# Sequence changes in a nanobody modelled against an RNA polymerase Sigma70_r4_2 domain

Target, the RNA polymerase Sigma70_r4_2 domain of Tuwongella immobilis: MEESEWARLLKPLTPHQRKILSLRYRIGLSEKEVAIMLGLSESTIGTTCAHCIRELRSLFSHTNTRLAAAS

Starting nanobody (VHH), numbered sequentially along the chain: QVQLVESGGGLVRTGGSLRLSCAASGSISGAILTKWYRQAPGLQREWIATIYPNGSTDYASSVEGRFTGSRENEETVYLYLNNLEPEDTAVYYCEVISLEEVKRYWGQGTQVTVSS

Backbone model:
């Protein structure tokens, strides 16, 4: 996915949430790796990612977007 | 333009040791994480080690106890390869991720060949 498309998809999220999702899914770091880099627990990273994905999926379900179809 | 350069590869006998280095040609902004991968001919690239900004490390089970990563400074990381076996033969790559830039950098790789 292009960096500009990535930024557009994540625009509804806070800067903190965008950084976590970008490290997890654009860069591809594990939950453990992101947790250590940010000084957070793995469960916090997992919960944050799950929450953000649900919110993005919900936001885009009414527009019939491809993000709403992705996990 | 920042470039990563791996070095220290070569030909060694079974049981031998090498020290690989991963060095940046310039400054990378923010806390950085360094990962090592290797790729043997015809195989998929394999993650083998992670060296965190705080100096802690993680290893793949295939190399744990034999390989040791250490950070010399913000621009240079070493990977010590001990008790090498023929199955360790591969091109070894480093990857650096900057937390502040949210960006990755790759090296060109260094060849390690372990003879029986």
């Amino acid at each position: 996915m292009e960096e500009s498309e990535w930024a557009r998809l994540l625009k509804p999220l806070t800067p903190h949430q965008r950084k976590i999702l970008s490290l997890r899914y654009r860069i591809g770091l594990s939950e453990k790796e992101v947790a250590i880099m940010l000084g957070l627990s793995e469960s916090t990273i997992g919960t944050t990612c799950a929450h953000c994905i649900r919110e993005l999926r919900s936001l885009f379900s009414h527009t019939n977007t491809r993000l709403a179809a992705a996990s | 333009q920042v470039q990563l350069v791996e070095s220290g590869g070569g030909l060694v006998r079974t049981g031998g040791s090498l020290r690989l280095s991963c060095a940046a040609s310039g400054s990378i902004s923010g806390a950085i994480l360094t990962k090592w991968y290797r790729q043997a001919p015809g195989l998929q690239r394999e993650w083998i080690a992670t060296i965190y900004p705080n100096g802690s490390t993680d290893y793949a089970s295939s190399v744990e106890g034999r390989f040791t990563g250490s950070r010399e400074n913000e621009e240079t990381v070493y990977l010590y390869l001990n008790n090498l076996e023929p199955e360790d033969t591969a091109v070894y790559y480093c990857e650096v991720i900057s937390l502040e830039e949210v960006k990755r950098y790759w090296g060109q790789g260094t060849q390690v060949t372990v003879s029986s």

All structures and effects of sequence changes reported here were computed rather than measured.

Variant 1. For Val102Tyr in the binder's CDR3, the predicted result was much weaker binding than with the starting sequence. Valine had packed against the target's helical residues Lys19, Ser22 and Leu23 and made a backbone hydrogen bond to Arg26. Tyrosine reached Ile27 but lost Lys19 and the hydrogen bond, while binder Ile97 and Leu99 each lost a hydrophobic contact. The ring was probably too bulky to let the loop sit closely.

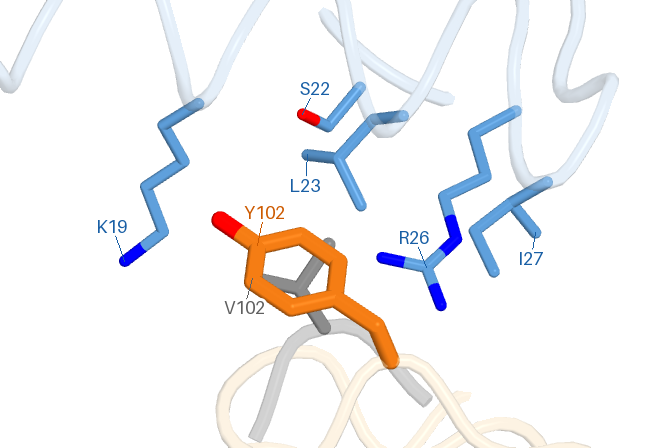
Val102Tyr near target Lys19, Ser22, Leu23, Arg26 and Ile27, with the old side chain gray, the new one orange and target residues blue. In every panel, a dashed line is a polar contact in that particular model; the discussion ignores those that don't recur across predictions.

Variant 2. The modelled complex suggested that Leu33Thr (CDR1) with Leu99Tyr (CDR3) left binding about the same. Threonine kept leucine's packing against target Met37. Tyr99 retained target Leu38 and exchanged Met37 for Lys19 and Leu23, and binder Glu100 gained a salt bridge to Lys19. The added contacts brought no net benefit, and the parent sequence was kept.

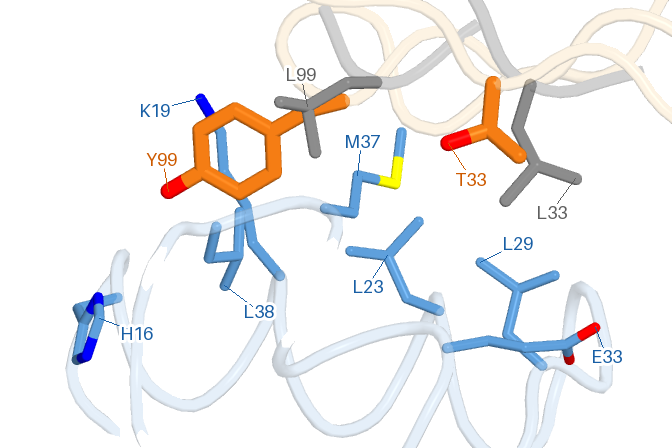
Leu33Thr and Leu99Tyr near target Lys19, Leu23, Met37 and Leu38.

Variant 3. Introduced together, Tyr52Arg (CDR2) and Lys103Val (CDR3) greatly loosened predicted binding. Tyr52 had rested on target Glu33 and Ile36, whereas Lys103 only grazed Ile27. The variant could not be placed reliably on the target, so its contacts were unknown. Loss of the aromatic packing was a plausible cause, but the changes were not separated.

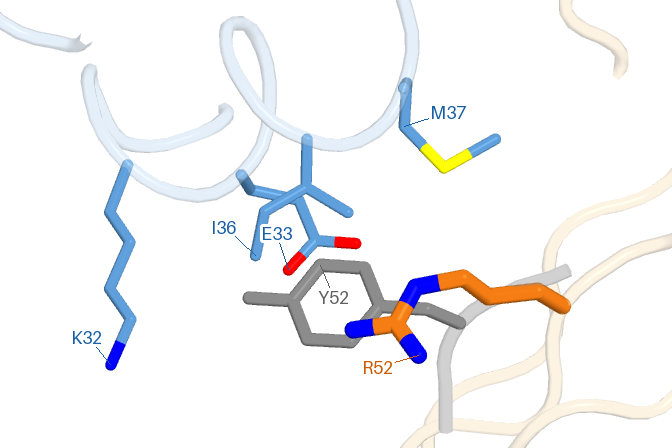
Tyr52Arg near target Lys32, Glu33, Ile36 and Met37.

Variant 4. For Lys35Tyr, binding was expected to be far weaker than the parent's. The binder's CDR1 lysine had formed a salt bridge with target Glu33. Tyrosine hydrogen-bonded to and packed against that glutamate, but carried no charge, and binder Arg104 lost its packing on Ile27. The rigid ring may have disturbed the surrounding fit.

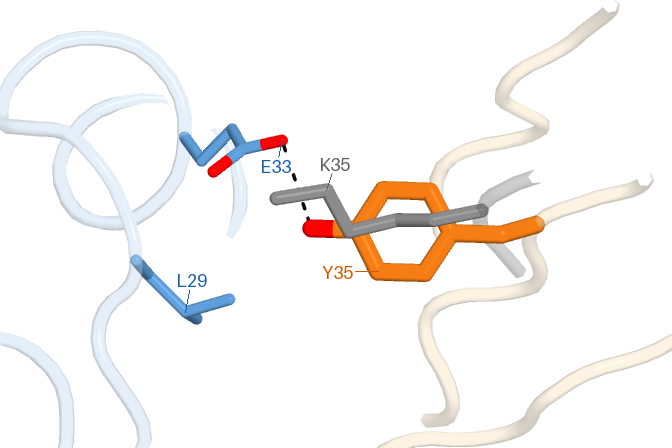
Lys35Tyr near target Leu29 and Glu33.

Variant 5. Leu33Ile (CDR1) with Lys103Met (CDR3) gave a loss in predicted affinity. Isoleucine kept the contact with target Met37 and added one with Glu33, while residue 103 remained only marginally in touch with Ile27. These contacts did not explain the decline.

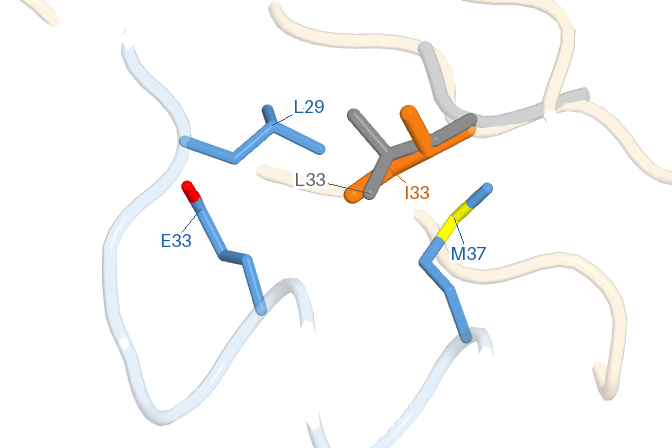
Leu33Ile near target Leu29, Glu33 and Met37.

Variant 6. Compared with the parent sequence, the binder carrying Lys35Arg (CDR1) and Arg104Ile (CDR3) showed lower computed affinity. Arg35 preserved the salt bridge to target Glu33. Ile104 still packed against target Ile27, but its hydrocarbon side chain could not reproduce arginine's hydrogen bond to that residue's backbone. The missing bond may have been responsible, although neither change was tested alone.

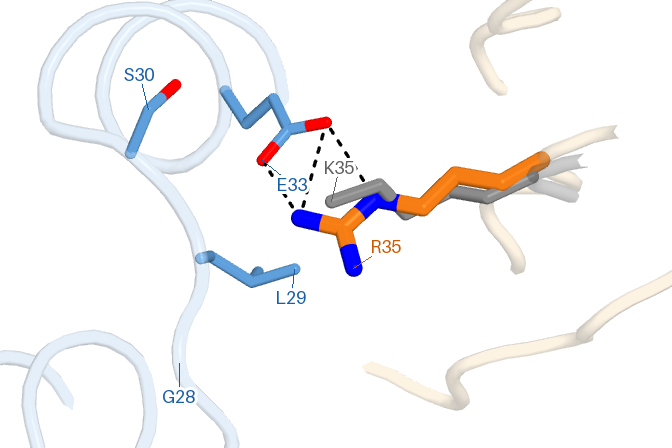
Lys35Arg near target Gly28, Leu29, Ser30 and Glu33.

Variant 7. For Ile32Leu (CDR1) with Pro53Asn (CDR2), the predicted result was improved binding. Ile32 had made no consistent target contact, and leucine just reached Met37. Pro53 had packed against Met37, whereas asparagine only brushed it and Ile36. Such light contacts did not account for the gain, though removing proline may have relaxed CDR2. Both changes entered the parent sequence.

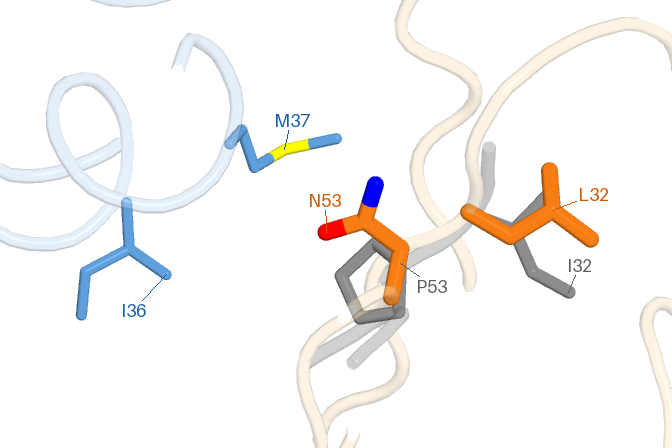
Ile32Leu and Pro53Asn near target Ile36 and Met37.

Variant 8. The modelled complex suggested that Val102Asn with Arg104Val, both in CDR3, loosened binding. Polar Asn102 kept the backbone hydrogen bond to target Arg26 but lost valine's packing on Ser22, Leu23 and Ile27. Val104 still touched Ile27 without hydrogen-bonding to it. A new backbone hydrogen bond from binder Leu99 to target Lys19 apparently did not compensate.

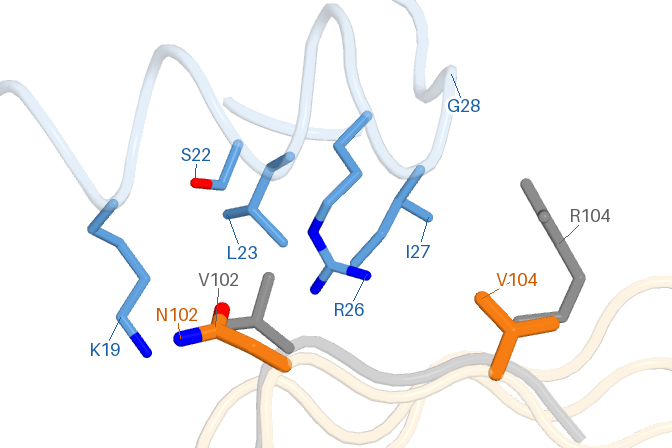
Val102Asn and Arg104Val near target Ser22, Leu23, Arg26 and Ile27.

Variant 9. Built into the parent sequence, Lys35Val (CDR1) and Ile97Met (CDR3) sharply weakened predicted binding. Lys35 had paired with target Glu33, and Ile97 had packed against Ile27 and the loop residue Leu29. No dependable bound arrangement emerged. Valine could not form the salt bridge, and the longer methionine may have fitted poorly, but their contributions remained unresolved.

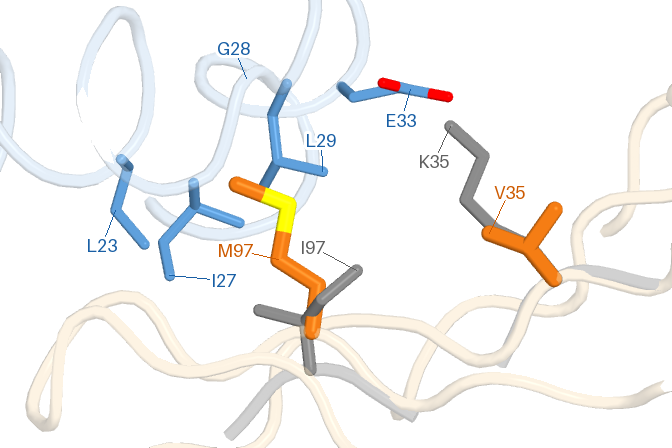
Lys35Val and Ile97Met laid onto the parent's pose, near target Ile27, Leu29 and Glu33.

Variant 10. For Leu99Gln with Val102Phe in CDR3, binding was expected to be much weaker than the parent's. Leu99 had packed against target Leu23, Met37 and Leu38, whereas polar glutamine only skimmed Lys19. Phe102 lay against Arg26 and Ile27 but lost Ser22, Leu23 and the backbone hydrogen bond. This echoed Val102Tyr, although lost hydrophobic packing at position 99 may also have contributed.

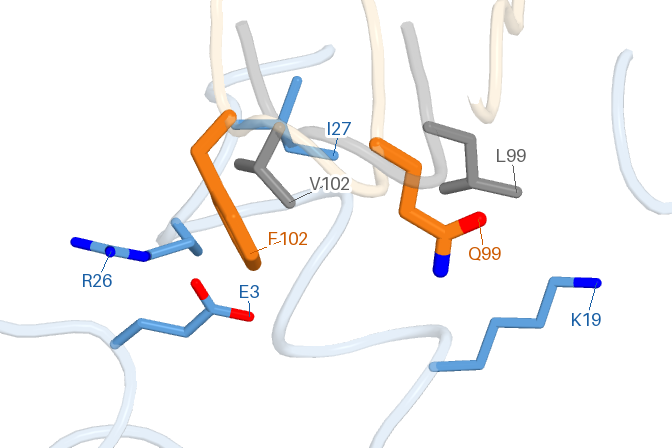
Leu99Gln and Val102Phe near target Lys19, Arg26 and Ile27, with the parent binder laid onto the new pose.

Variant 11. Ile97Val in CDR3 gave essentially no change in predicted affinity. Valine, shorter by one carbon, still packed against target Ile27 and Leu29, suggesting that either branched hydrophobic residue suited the site. The parent sequence retained isoleucine.

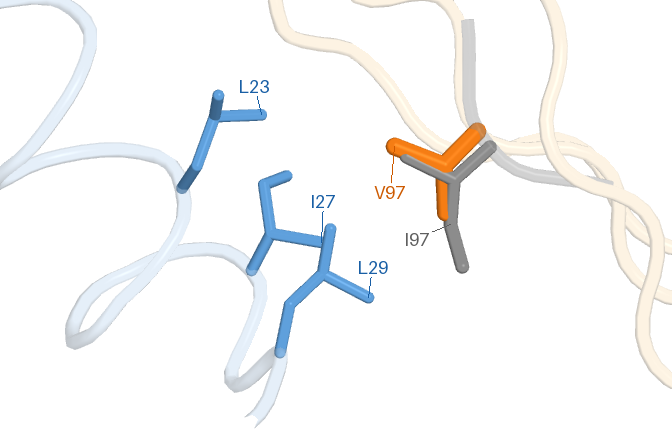
Ile97Val near target Leu23, Ile27 and Leu29.

Variant 12. Compared with the parent sequence, the binder carrying Ala31Asn in CDR1 showed a gain in computed affinity. Alanine had scarcely reached target Met37, whereas the asparagine amide hydrogen-bonded to its backbone. Backbone groups near a helix end often lack partners, so this bond was a likely source of the gain. The change was carried forward.

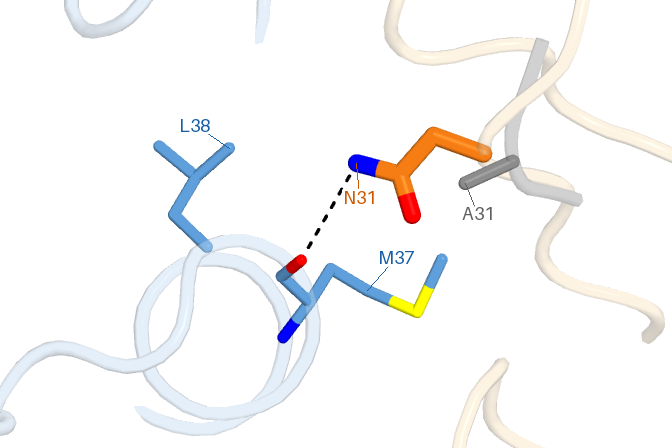
Ala31Asn near target Met37 and Leu38.

Variant 13. For Ser98Asp with Leu99Val in CDR3, the predicted result was stronger binding. Neither serine nor aspartate contacted the target consistently. Val99 kept target Leu23 and Met37 but gave up Leu38, while binder Val102 gained packing against Lys19. The loop may have settled more favorably, but neither change could be credited alone. Both joined the parent sequence.

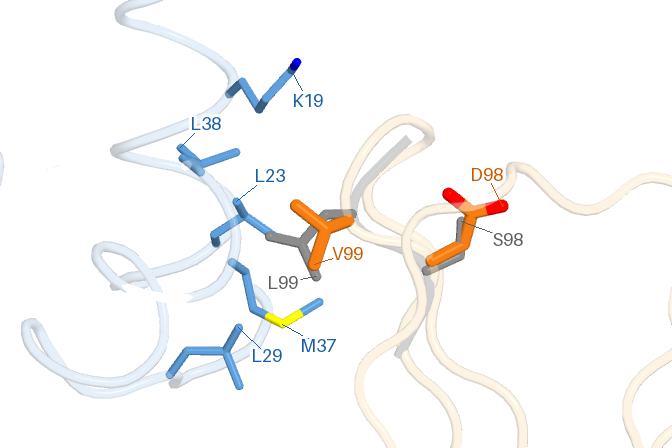
Ser98Asp and Leu99Val near target Lys19, Leu23, Met37 and Leu38.

Variant 14. The modelled complex suggested that Lys35Gln in CDR1 left binding largely unaltered. The salt bridge to target Glu33 gave way to faint contacts with Leu29 and Glu33. The charge thus appeared dispensable in this background, implying that Lys35Tyr had suffered more from shape than from neutrality. Lysine was kept.

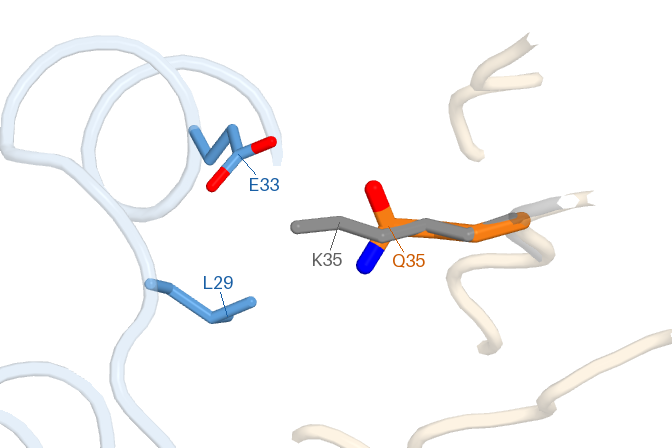
Lys35Gln near target Leu29 and Glu33.

Variant 15. Introduced into CDR2, Asp58Arg roughly preserved predicted binding. It replaced a salt bridge to target Lys32 with two positive charges in close proximity. The contacts did not explain this tolerance, though long, flexible side chains can let water screen their charges. The change was not adopted.

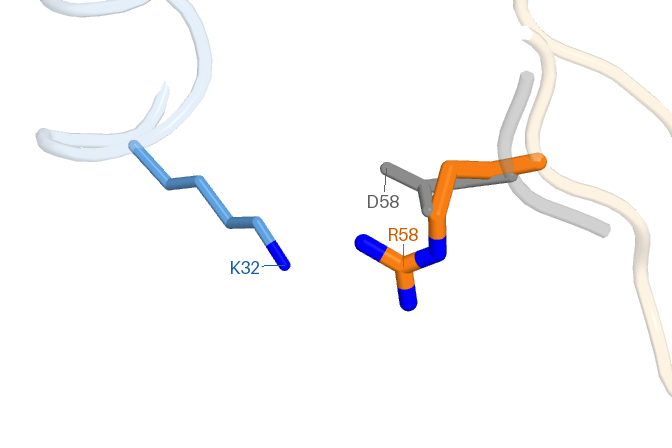
Asp58Arg near target Lys32.

Variant 16. For Tyr52Asn with Asn53Val in CDR2, binding was expected to be far weaker than the parent's. Tyr52 had covered target Glu33, Ile36 and Met37, but the smaller asparagine reached only Ile36. Val53 packed against Ile36 and Met37 yet lost the hydrogen bond that Asn53 by then made to the Met37 backbone. Binder Asn31 lost its bond there too, so both packing and polar losses probably contributed.

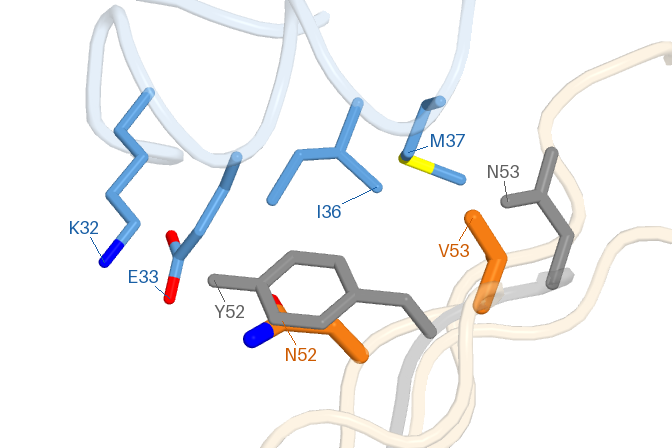
Tyr52Asn and Asn53Val near target Glu33, Ile36 and Met37.

Variant 13 was the best design overall, carrying Ala31Asn, Ile32Leu, Pro53Asn, Ser98Asp and Leu99Val. Its interface was modelled with confidence, and its predicted binding was far stronger than that of the starting nanobody.

Final sequence: QVQLVESGGGLVRTGGSLRLSCAASGSISGNLLTKWYRQAPGLQREWIATIYNNGSTDYASSVEGRFTGSRENEETVYLYLNNLEPEDTAVYYCEVIDVEEVKRYWGQGTQVTVSS

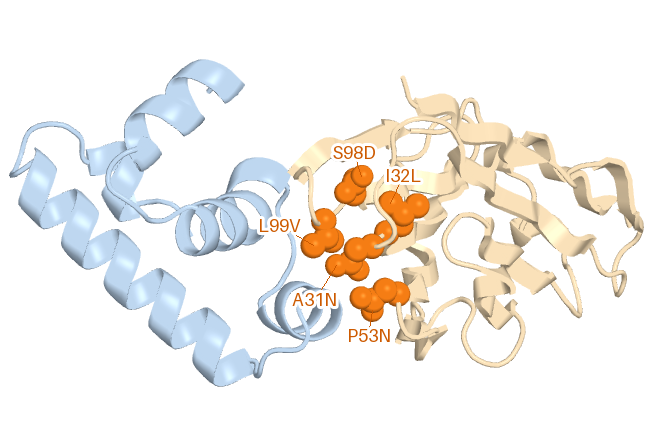
The final complex, with the target pale blue, the binder pale orange and side chains that differ from the start shown as orange spheres.

The predictions favored a binder that covered the hydrophobic residues of two target helices and their connecting loop while hydrogen-bonding to the backbone. On the helix bearing target Leu23 and Ile27, compact hydrophobic side chains fitted best: valine at binder position 102, isoleucine or valine at 97, and valine or leucine at 99, which also reached Met37. Binder Arg104 bonded to the Ile27 backbone. On the other helix, the favored arrangement placed binder Tyr52 across target Glu33, Ile36 and Met37, Leu33 against Met37, and asparagines 31 and 53 at the Met37 backbone.

Charge pairing appeared less important, since the salt bridges from binder Lys35 and Asp58 could each be removed with little predicted effect, and gaining one at Glu100 had not lifted variant 2. The clearest substitutions to avoid were aromatic rings at binder positions 35 and 102. On evidence from paired changes only, the predictions also disfavored polar residues at 99 or 102 and the replacement of Tyr52 or Arg104.